Biochemist: Which surface of the target, an Immunity protein 45 domain-containing protein from Pseudomonadota, does this 83-residue minibinder cover?

The target sequence is: MNNAMKLVNYPSKALVHGTVLRLPGQWPYEELVDFMVFDMPGGDRSNGLMVSSGHKAGLILVLLPQDSELKEVRGLSTQWVIDNWEKWIYPECNINDVHVIGSYIATPIE

The starting binder is: SSEAIKKRALDVLLSDALQVLRDAKNGLISEEQTKEKFRKLVERAKEIGASEEFVKKLQEIPDKHAGNPDVFRKLVAQLLAEL

Here is the predicted structure of the unmutated complex.
């Protein structure tokens, strides 16, 4: 992944909404699977991860507790995600194999 | 198709089941609350038209695996395979 950086080395304190985490998946996901950070307004959990690739795209992976929020911005604390990966997110993948996609190629605007 | 809609509804149900298990693993809900949430998930599975085997396996999760959430994840993955 030419524009990706390992999550454990990611320099930003926040994973903002729309950020994609790419990682080796286990069944029922494809060999590589994407989880996107998304906003969950109106509840006691402000942030979650959804599956954003493959045939399971659109399913919520997990809604994360308020402790995961970086209050300065609307997003997940990078360090919280690293520290709580096994307990909360996807223990099937080692945290050291998770990459943050450095840029998103948006739909062209003419 | 009707079969694709059913499979997606069961995918959503299993996503909800995983959220319950994550909350239980992290102490956010009690064992009693976990069992009640799974009872409602079983009702939804029946309404969706899940197989008897799917329903039986879903029912067994809270009783067999309260202390071992990684086993719960493997059982959920197996249920997804059977769709």
């Amino acid at each position: 992944m030419n524009n990706a950086m390992k999550l454990v080395n990611y320099p930003s304190k926040a994973l903002v909404h729309g950020t994609v985490l790419r990682l080796p998946g286990q069944w029922p996901y494809e060999e590589l699977v994407d989880f996107m950070v998304f906003d969950m307004p109106g509840g006691d959990r402000s942030n979650g991860l959804m599956v954003s690739s493959g045939h399971k795209a659109g399913l919520i992976l997990v809604l994360l507790p308020q402790d995961s929020e970086l209050k300065e911005v609307r997003g997940l604390s990078t360090q919280w995600v690293i520290d709580n990966w096994e307990k909360w997110i996807y223990p099937e993948c080692n945290i050291n194999d998770v990459h943050v996609i450095g840029s998103y190629i948006a739909t062209p605007i003419e | 198709s009707s079969e694709a809609i059913k499979k997606r509804a069961l995918d959503v149900l299993l996503s909800d089941a995983l959220q319950v298990l994550r909350d239980a693993k992290n102490g956010l809900i009690s064992e009693e609350q976990t069992k009640e949430k799974f009872r409602k998930l079983v009702e939804r599975a029946k309404e969706i038209g899940a197989s008897e085997e799917f329903v039986k396996k879903l029912q067994e999760i809270p009783d067999k695996h309260a202390g071992n959430p990684d086993v719960f994840r493997k059982l959920v993955a197996q249920l997804l395979a059977e769709l």

Structural biologist: Mostly loops, along with a short stretch of strand and a helical turn. Binder helix 1 runs across the target's K56 to L63 segment and reaches the turn containing W88. Binder helix 4 meets the target loops carrying W27, P91 and E92. The structures and all effects on binding are computed predictions, presumably sensible but not measured.

Biochemist: What does A81→M do to the binder?

Structural biologist: It ranks about level with the start, which stays as the parent sequence. Alanine here in helix 4 rests against the target's W27, and the longer methionine meets the same ring without finding another partner.

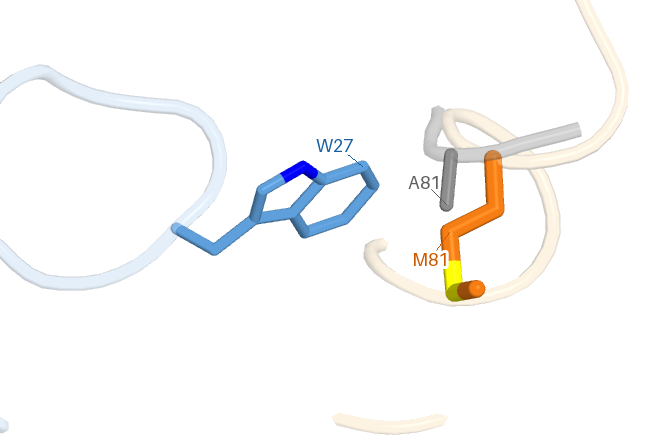
A81→M beside target W27, with the old side chain gray, the new one orange and target residues blue. In every panel, a dashed line is a polar contact in that particular model; a bond that most other predictions lack is treated as absent in the text.

Biochemist: How about D23→P?

Structural biologist: That variant ranks far lower. Binder D23 forms a salt bridge with the target's R45, whereas the proline variant cannot be placed reliably. Proline removes the charge and probably distorts helix 1, and either could be responsible.

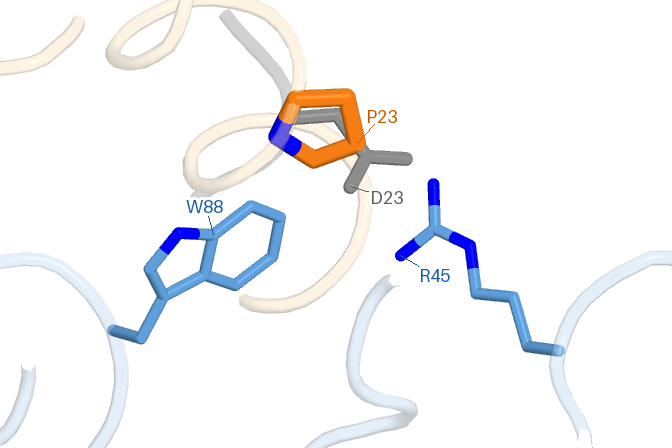
D23→P laid onto the parent's pose, with target R45 and W88.

Biochemist: And N26→I?

Structural biologist: It also ranks far below the parent sequence. Binder N26, in helix 1, lies against the target's W88 and hydrogen-bonds to both W88 and the K87 backbone. Isoleucine's side chain cannot make those bonds, which may be why no dependable binding mode emerges.

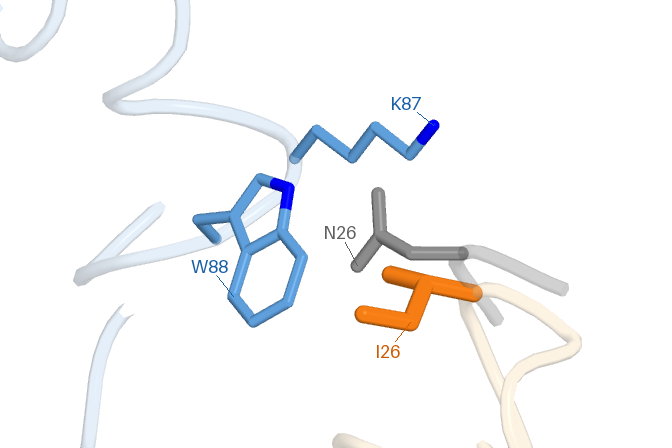
N26→I with target K87 and W88.

Biochemist: What happens with R22→V?

Structural biologist: It ranks higher and becomes the parent sequence. The helix 1 arginine touches the target's W88 and hydrogen-bonds to the I89 backbone. Valine gives up that bond but keeps the ring contact, and binder L80 gains contact with target K56. A compact nonpolar group may suit this aromatic surface better than a long, charged one.

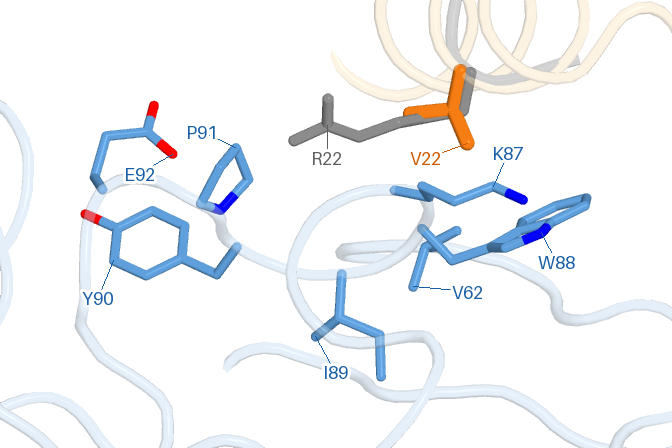
R22→V with target V62, W88, I89 and nearby residues.

Biochemist: How does D11→E/L28→E/R73→E fare?

Structural biologist: It falls far down the ranking. In the parent, binder D11 and R73 form salt bridges with target K56 and E92 respectively, while the binder's loop residue L28 leans on target W88. The variant's placement is uncertain. Putting a negative charge opposite E92 looks unfavorable, but this variant cannot separate the edits.

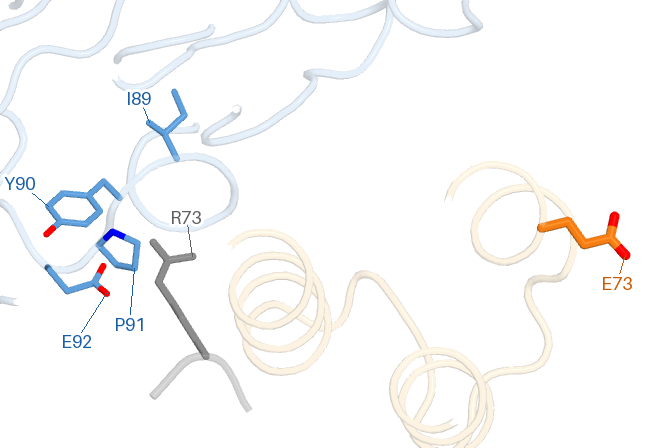
R73→E, with the variant laid onto the parent's pose, near target I89, Y90, P91 and E92.

Biochemist: What about L80→F?

Structural biologist: The rank hardly moves, so leucine stays. Both side chains reach from helix 4 to the target's P28 and K56, though the variant lacks the parent's backbone hydrogen bond to K56. The ring seems to offer no net advantage.

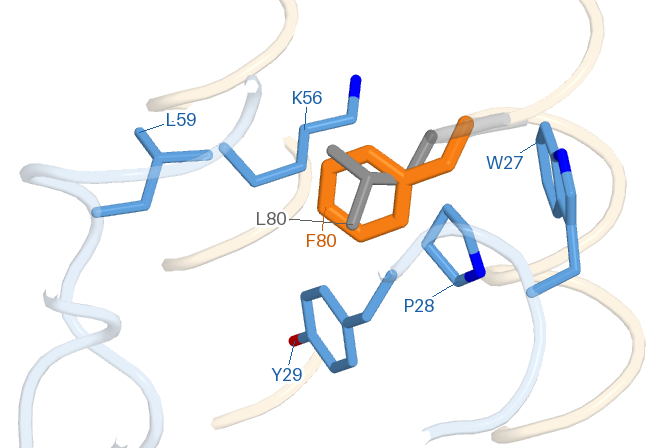
L80→F among target W27, P28, Y29, K56 and L59.

Biochemist: And D11→L/K25→I/R73→M?

Structural biologist: That combination ranks much lower. It strips away the binder side chains that form salt bridges with target K56 and E92, along with binder K25's hydrogen bond to the target's E86 backbone. No trustworthy complex is predicted. Losing these polar pairings is a plausible cause, though no single edit can be blamed.

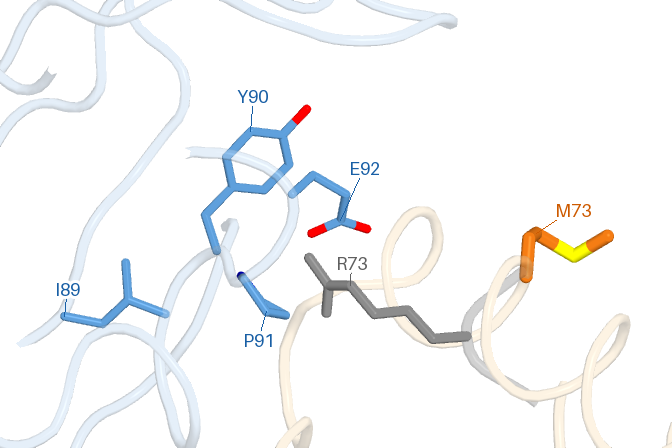
R73→M with target I89, Y90, P91 and E92.

Biochemist: Where does A81→G land?

Structural biologist: Far higher, and it is carried into the parent sequence. Alanine sits against the target's W27 and P28, while glycine only grazes them. Meanwhile, binder R73 gains a hydrogen bond to the target's I89 backbone and contact with P91. Glycine usually costs helix stability, so my inference is that removing the methyl group lets helix 4 settle more comfortably on the target.

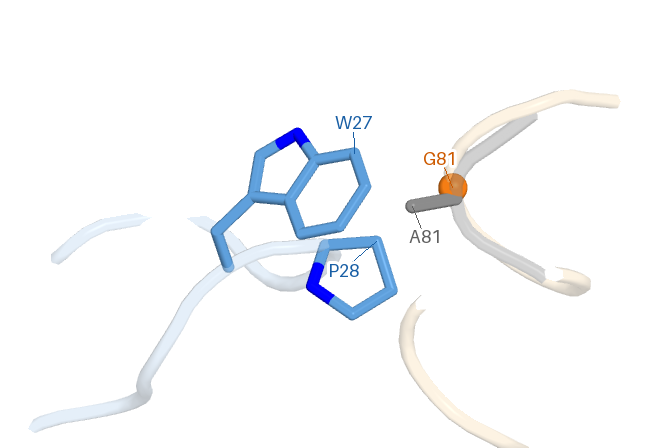
A81→G beside target W27 and P28.

Biochemist: What does G81→M do?

Structural biologist: It ranks far lower than glycine. Methionine makes contact with the target's W27, but binder Q78 loses its own contact with that ring. Binder R73 trades target P91 and the E92 salt bridge for L61 and Y90, while binder R8 gains a hydrogen bond to the target's A57 backbone. Bulk here appears to shift the wider interface.

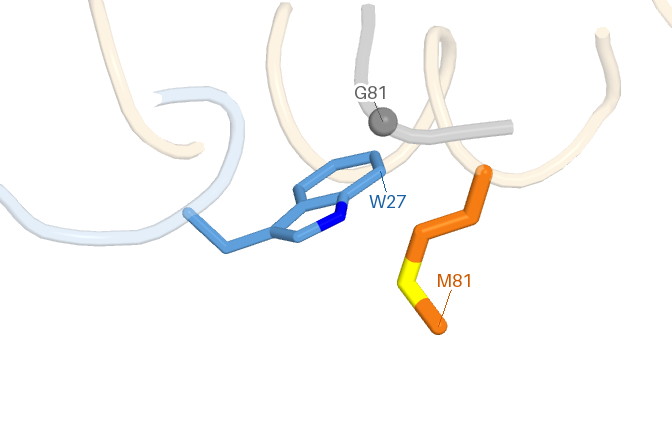
G81→M near target W27, with the parent binder laid onto the variant's pose.

Biochemist: How about K25→Q/N26→M/G81→F?

Structural biologist: The variant ranks much lower. In the parent, binder K25 and N26 hydrogen-bond to the target's E86 to W88 turn, and G81 skims target W27. The new contacts cannot be read with any confidence. Other replacements of N26 and G81 fare badly alone, so both edits are suspects, but their shares are unknown.

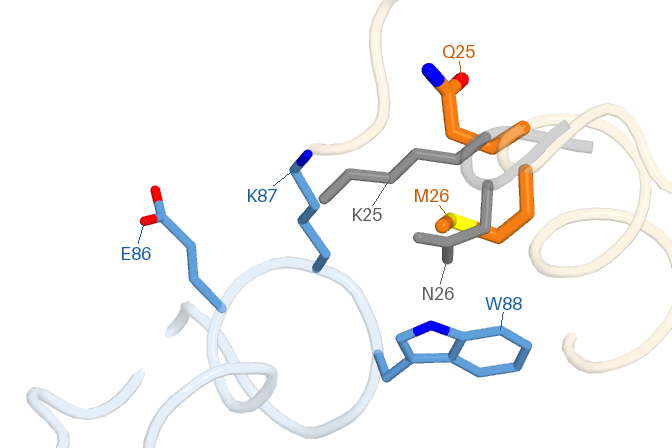
K25→Q/N26→M with target E86, K87 and W88.

Biochemist: And R73→E by itself?

Structural biologist: It ranks far beneath the parent sequence. The helix 4 arginine hydrogen-bonds to the target's I89 backbone, lies along P91 and pairs with E92. Glutamate merely brushes P91 and is presumably repelled by E92. Binder R8 gains a hydrogen bond to the target's A57 backbone, which evidently does not compensate.

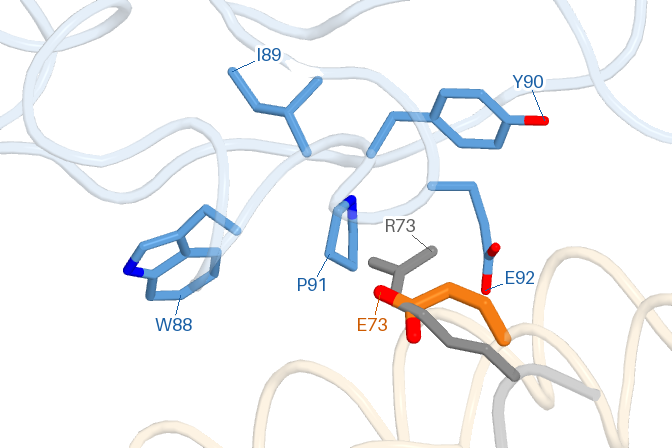
R73→E beside target W88 through E92.

Biochemist: What comes of G81→D?

Structural biologist: A far lower rank. Like glycine, aspartate scarcely reaches the target's W27, but binder A77 replaces Q78 against that ring. Binder L80 loses its backbone hydrogen bond to target K56, and R73 swaps target P91 for Y90. Taken with alanine and methionine, this suggests that having a side chain here is a cost, whether it is charged or nonpolar.

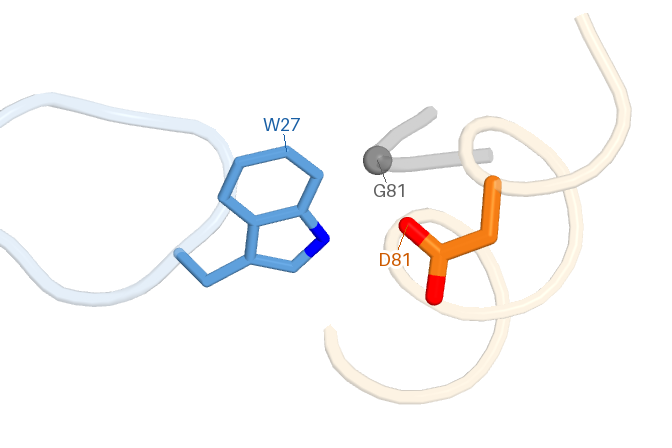
G81→D near target W27, with the parent binder laid onto the variant's pose.

Biochemist: How does L80→A compare?

Structural biologist: It ranks about the same and is not kept. Alanine loses leucine's packing against the target's P28 and K56 but retains the backbone hydrogen bond, and binder D11 adds packing against K56. With phenylalanine also neutral, side-chain size seems to matter little here.

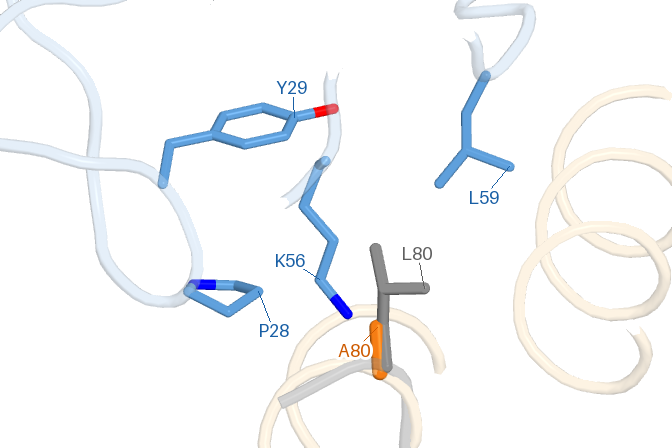
L80→A with target P28, Y29, K56 and L59.

Biochemist: What about L28→F?

Structural biologist: It roughly ties with the parent sequence, which stands. Phenylalanine keeps leucine's contact with the target's W88 and extends to P65, while binder K25 loses its hydrogen bond to the target's E86 backbone. The gain and loss may offset each other.

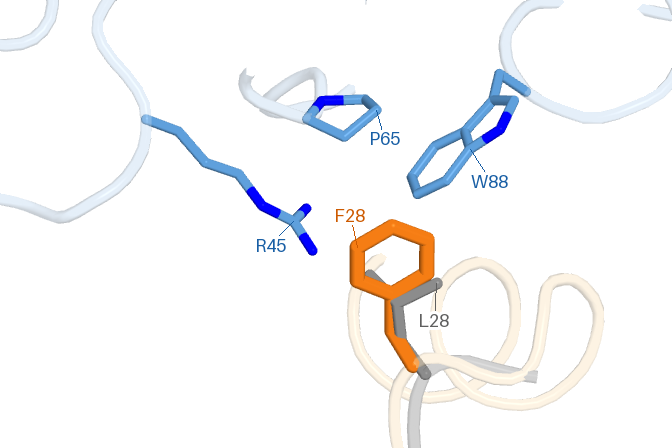
L28→F with target R45, P65 and W88.

Biochemist: And Q19→M?

Structural biologist: That one ranks lower. Binder Q19, in helix 1, lies across the target's strand residues V62 and L63 and hydrogen-bonds to the L63 backbone. Methionine keeps the packing and adds target I60 but cannot make that bond, and binder K25's bond to target E86 also goes. The strand's backbone seems to favor a polar partner over extra nonpolar contact.

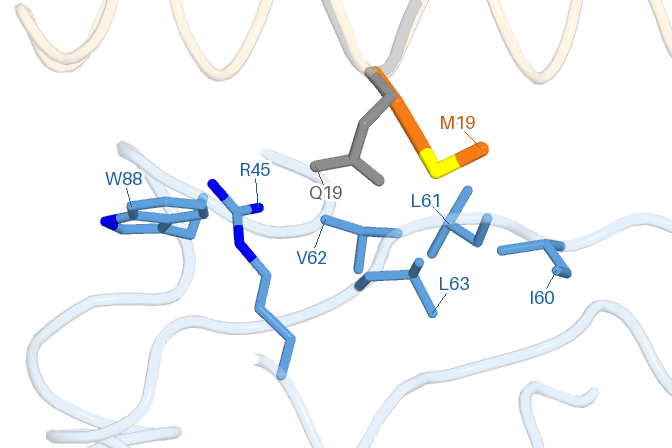
Q19→M with target R45, I60 through L63, and W88.

Biochemist: What happens with D11→E/L28→E/F72→M?

Structural biologist: It ranks higher, and all three edits enter the parent sequence. Binder E11 preserves aspartate's salt bridge to target K56 and its contact with L59. Binder E28 still touches target W88 and adds a salt bridge to R45, although R73 loses its bond to the target's I89 backbone. Neither residue at binder position 72, in helix 4, contacts the target consistently. The new salt bridge is an appealing explanation, but no edit is isolated. The result also points to R73→E as the likely problem in D11→E/L28→E/R73→E.

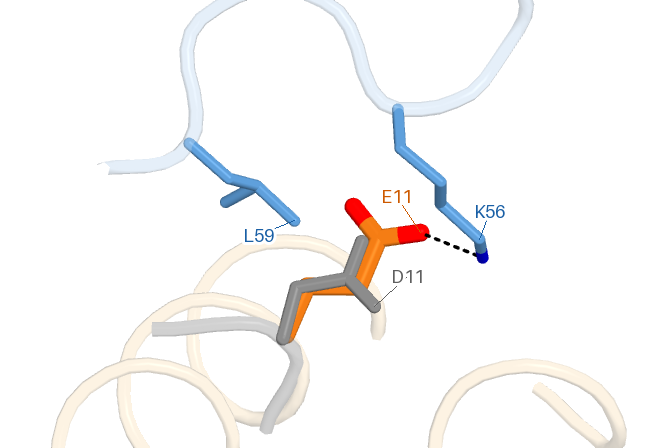
D11→E with target K56 and L59.

Biochemist: How does V22→M fare?

Structural biologist: Its rank is essentially unchanged, so valine remains. Methionine touches the target's W88, as valine does, and also reaches V62, while binder K25 loses its hydrogen bond to the target's E86 backbone. Either nonpolar side chain appears acceptable.

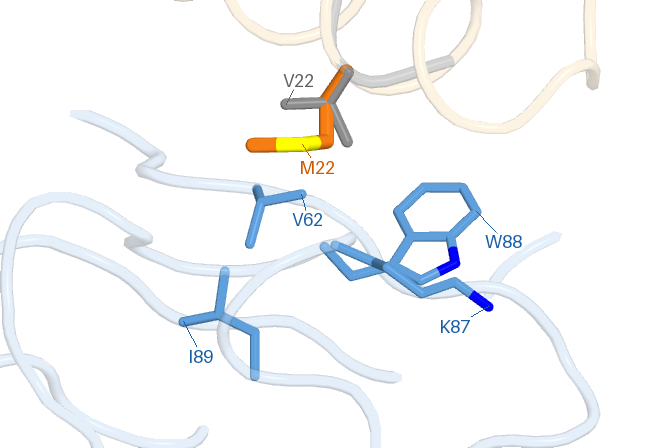
V22→M with target V62, K87, W88 and I89.

Biochemist: Which design ranks highest overall?

Structural biologist: The one carrying D11→E/R22→V/L28→E/F72→M/A81→G. It ranks far higher than the start, and its interface is predicted with confidence.

Its sequence is: SSEAIKKRALEVLLSDALQVLVDAKNGEISEEQTKEKFRKLVERAKEIGASEEFVKKLQEIPDKHAGNPDVMRKLVAQLLGEL

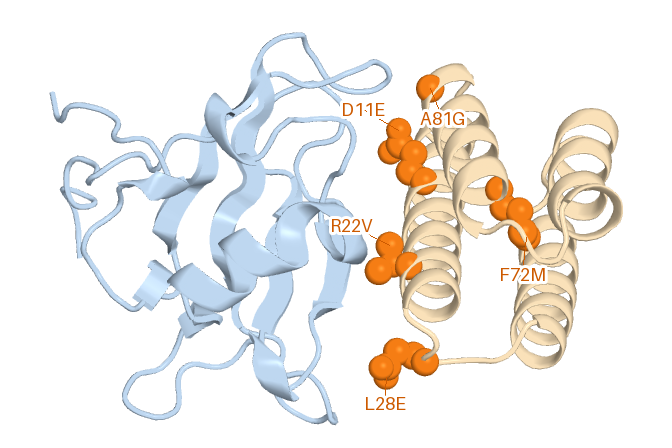
The final complex, with the target pale blue, the binder pale orange and side chains that differ from the start as orange spheres.

Biochemist: So what does this target want from a binder?

Structural biologist: The predictions favor a helix 1 that offers hydrogen bonds to the target's backbone. Binder R8, S15, Q19, K25 and N26 reach target A57, I60, L63, E86 and K87 respectively, and single edits support keeping the amides at 19 and 26. Against target W88, binder position 22 does well with a nonpolar residue such as valine or methionine.

They also favor complementary charges: binder R73 opposite target E92, an acid at 11 opposite K56, and D23 opposite R45, possibly helped by E28. On helix 4, glycine is preferred at 81, with Q78 resting on target W27, while position 80 tolerates small or large nonpolar groups.

For predicted binding, the things to avoid are a side chain at binder position 81, an acid at 73, proline at 23, and nonpolar replacements for Q19 or N26. Extra nonpolar contact alone does not reliably lift a design on this surface.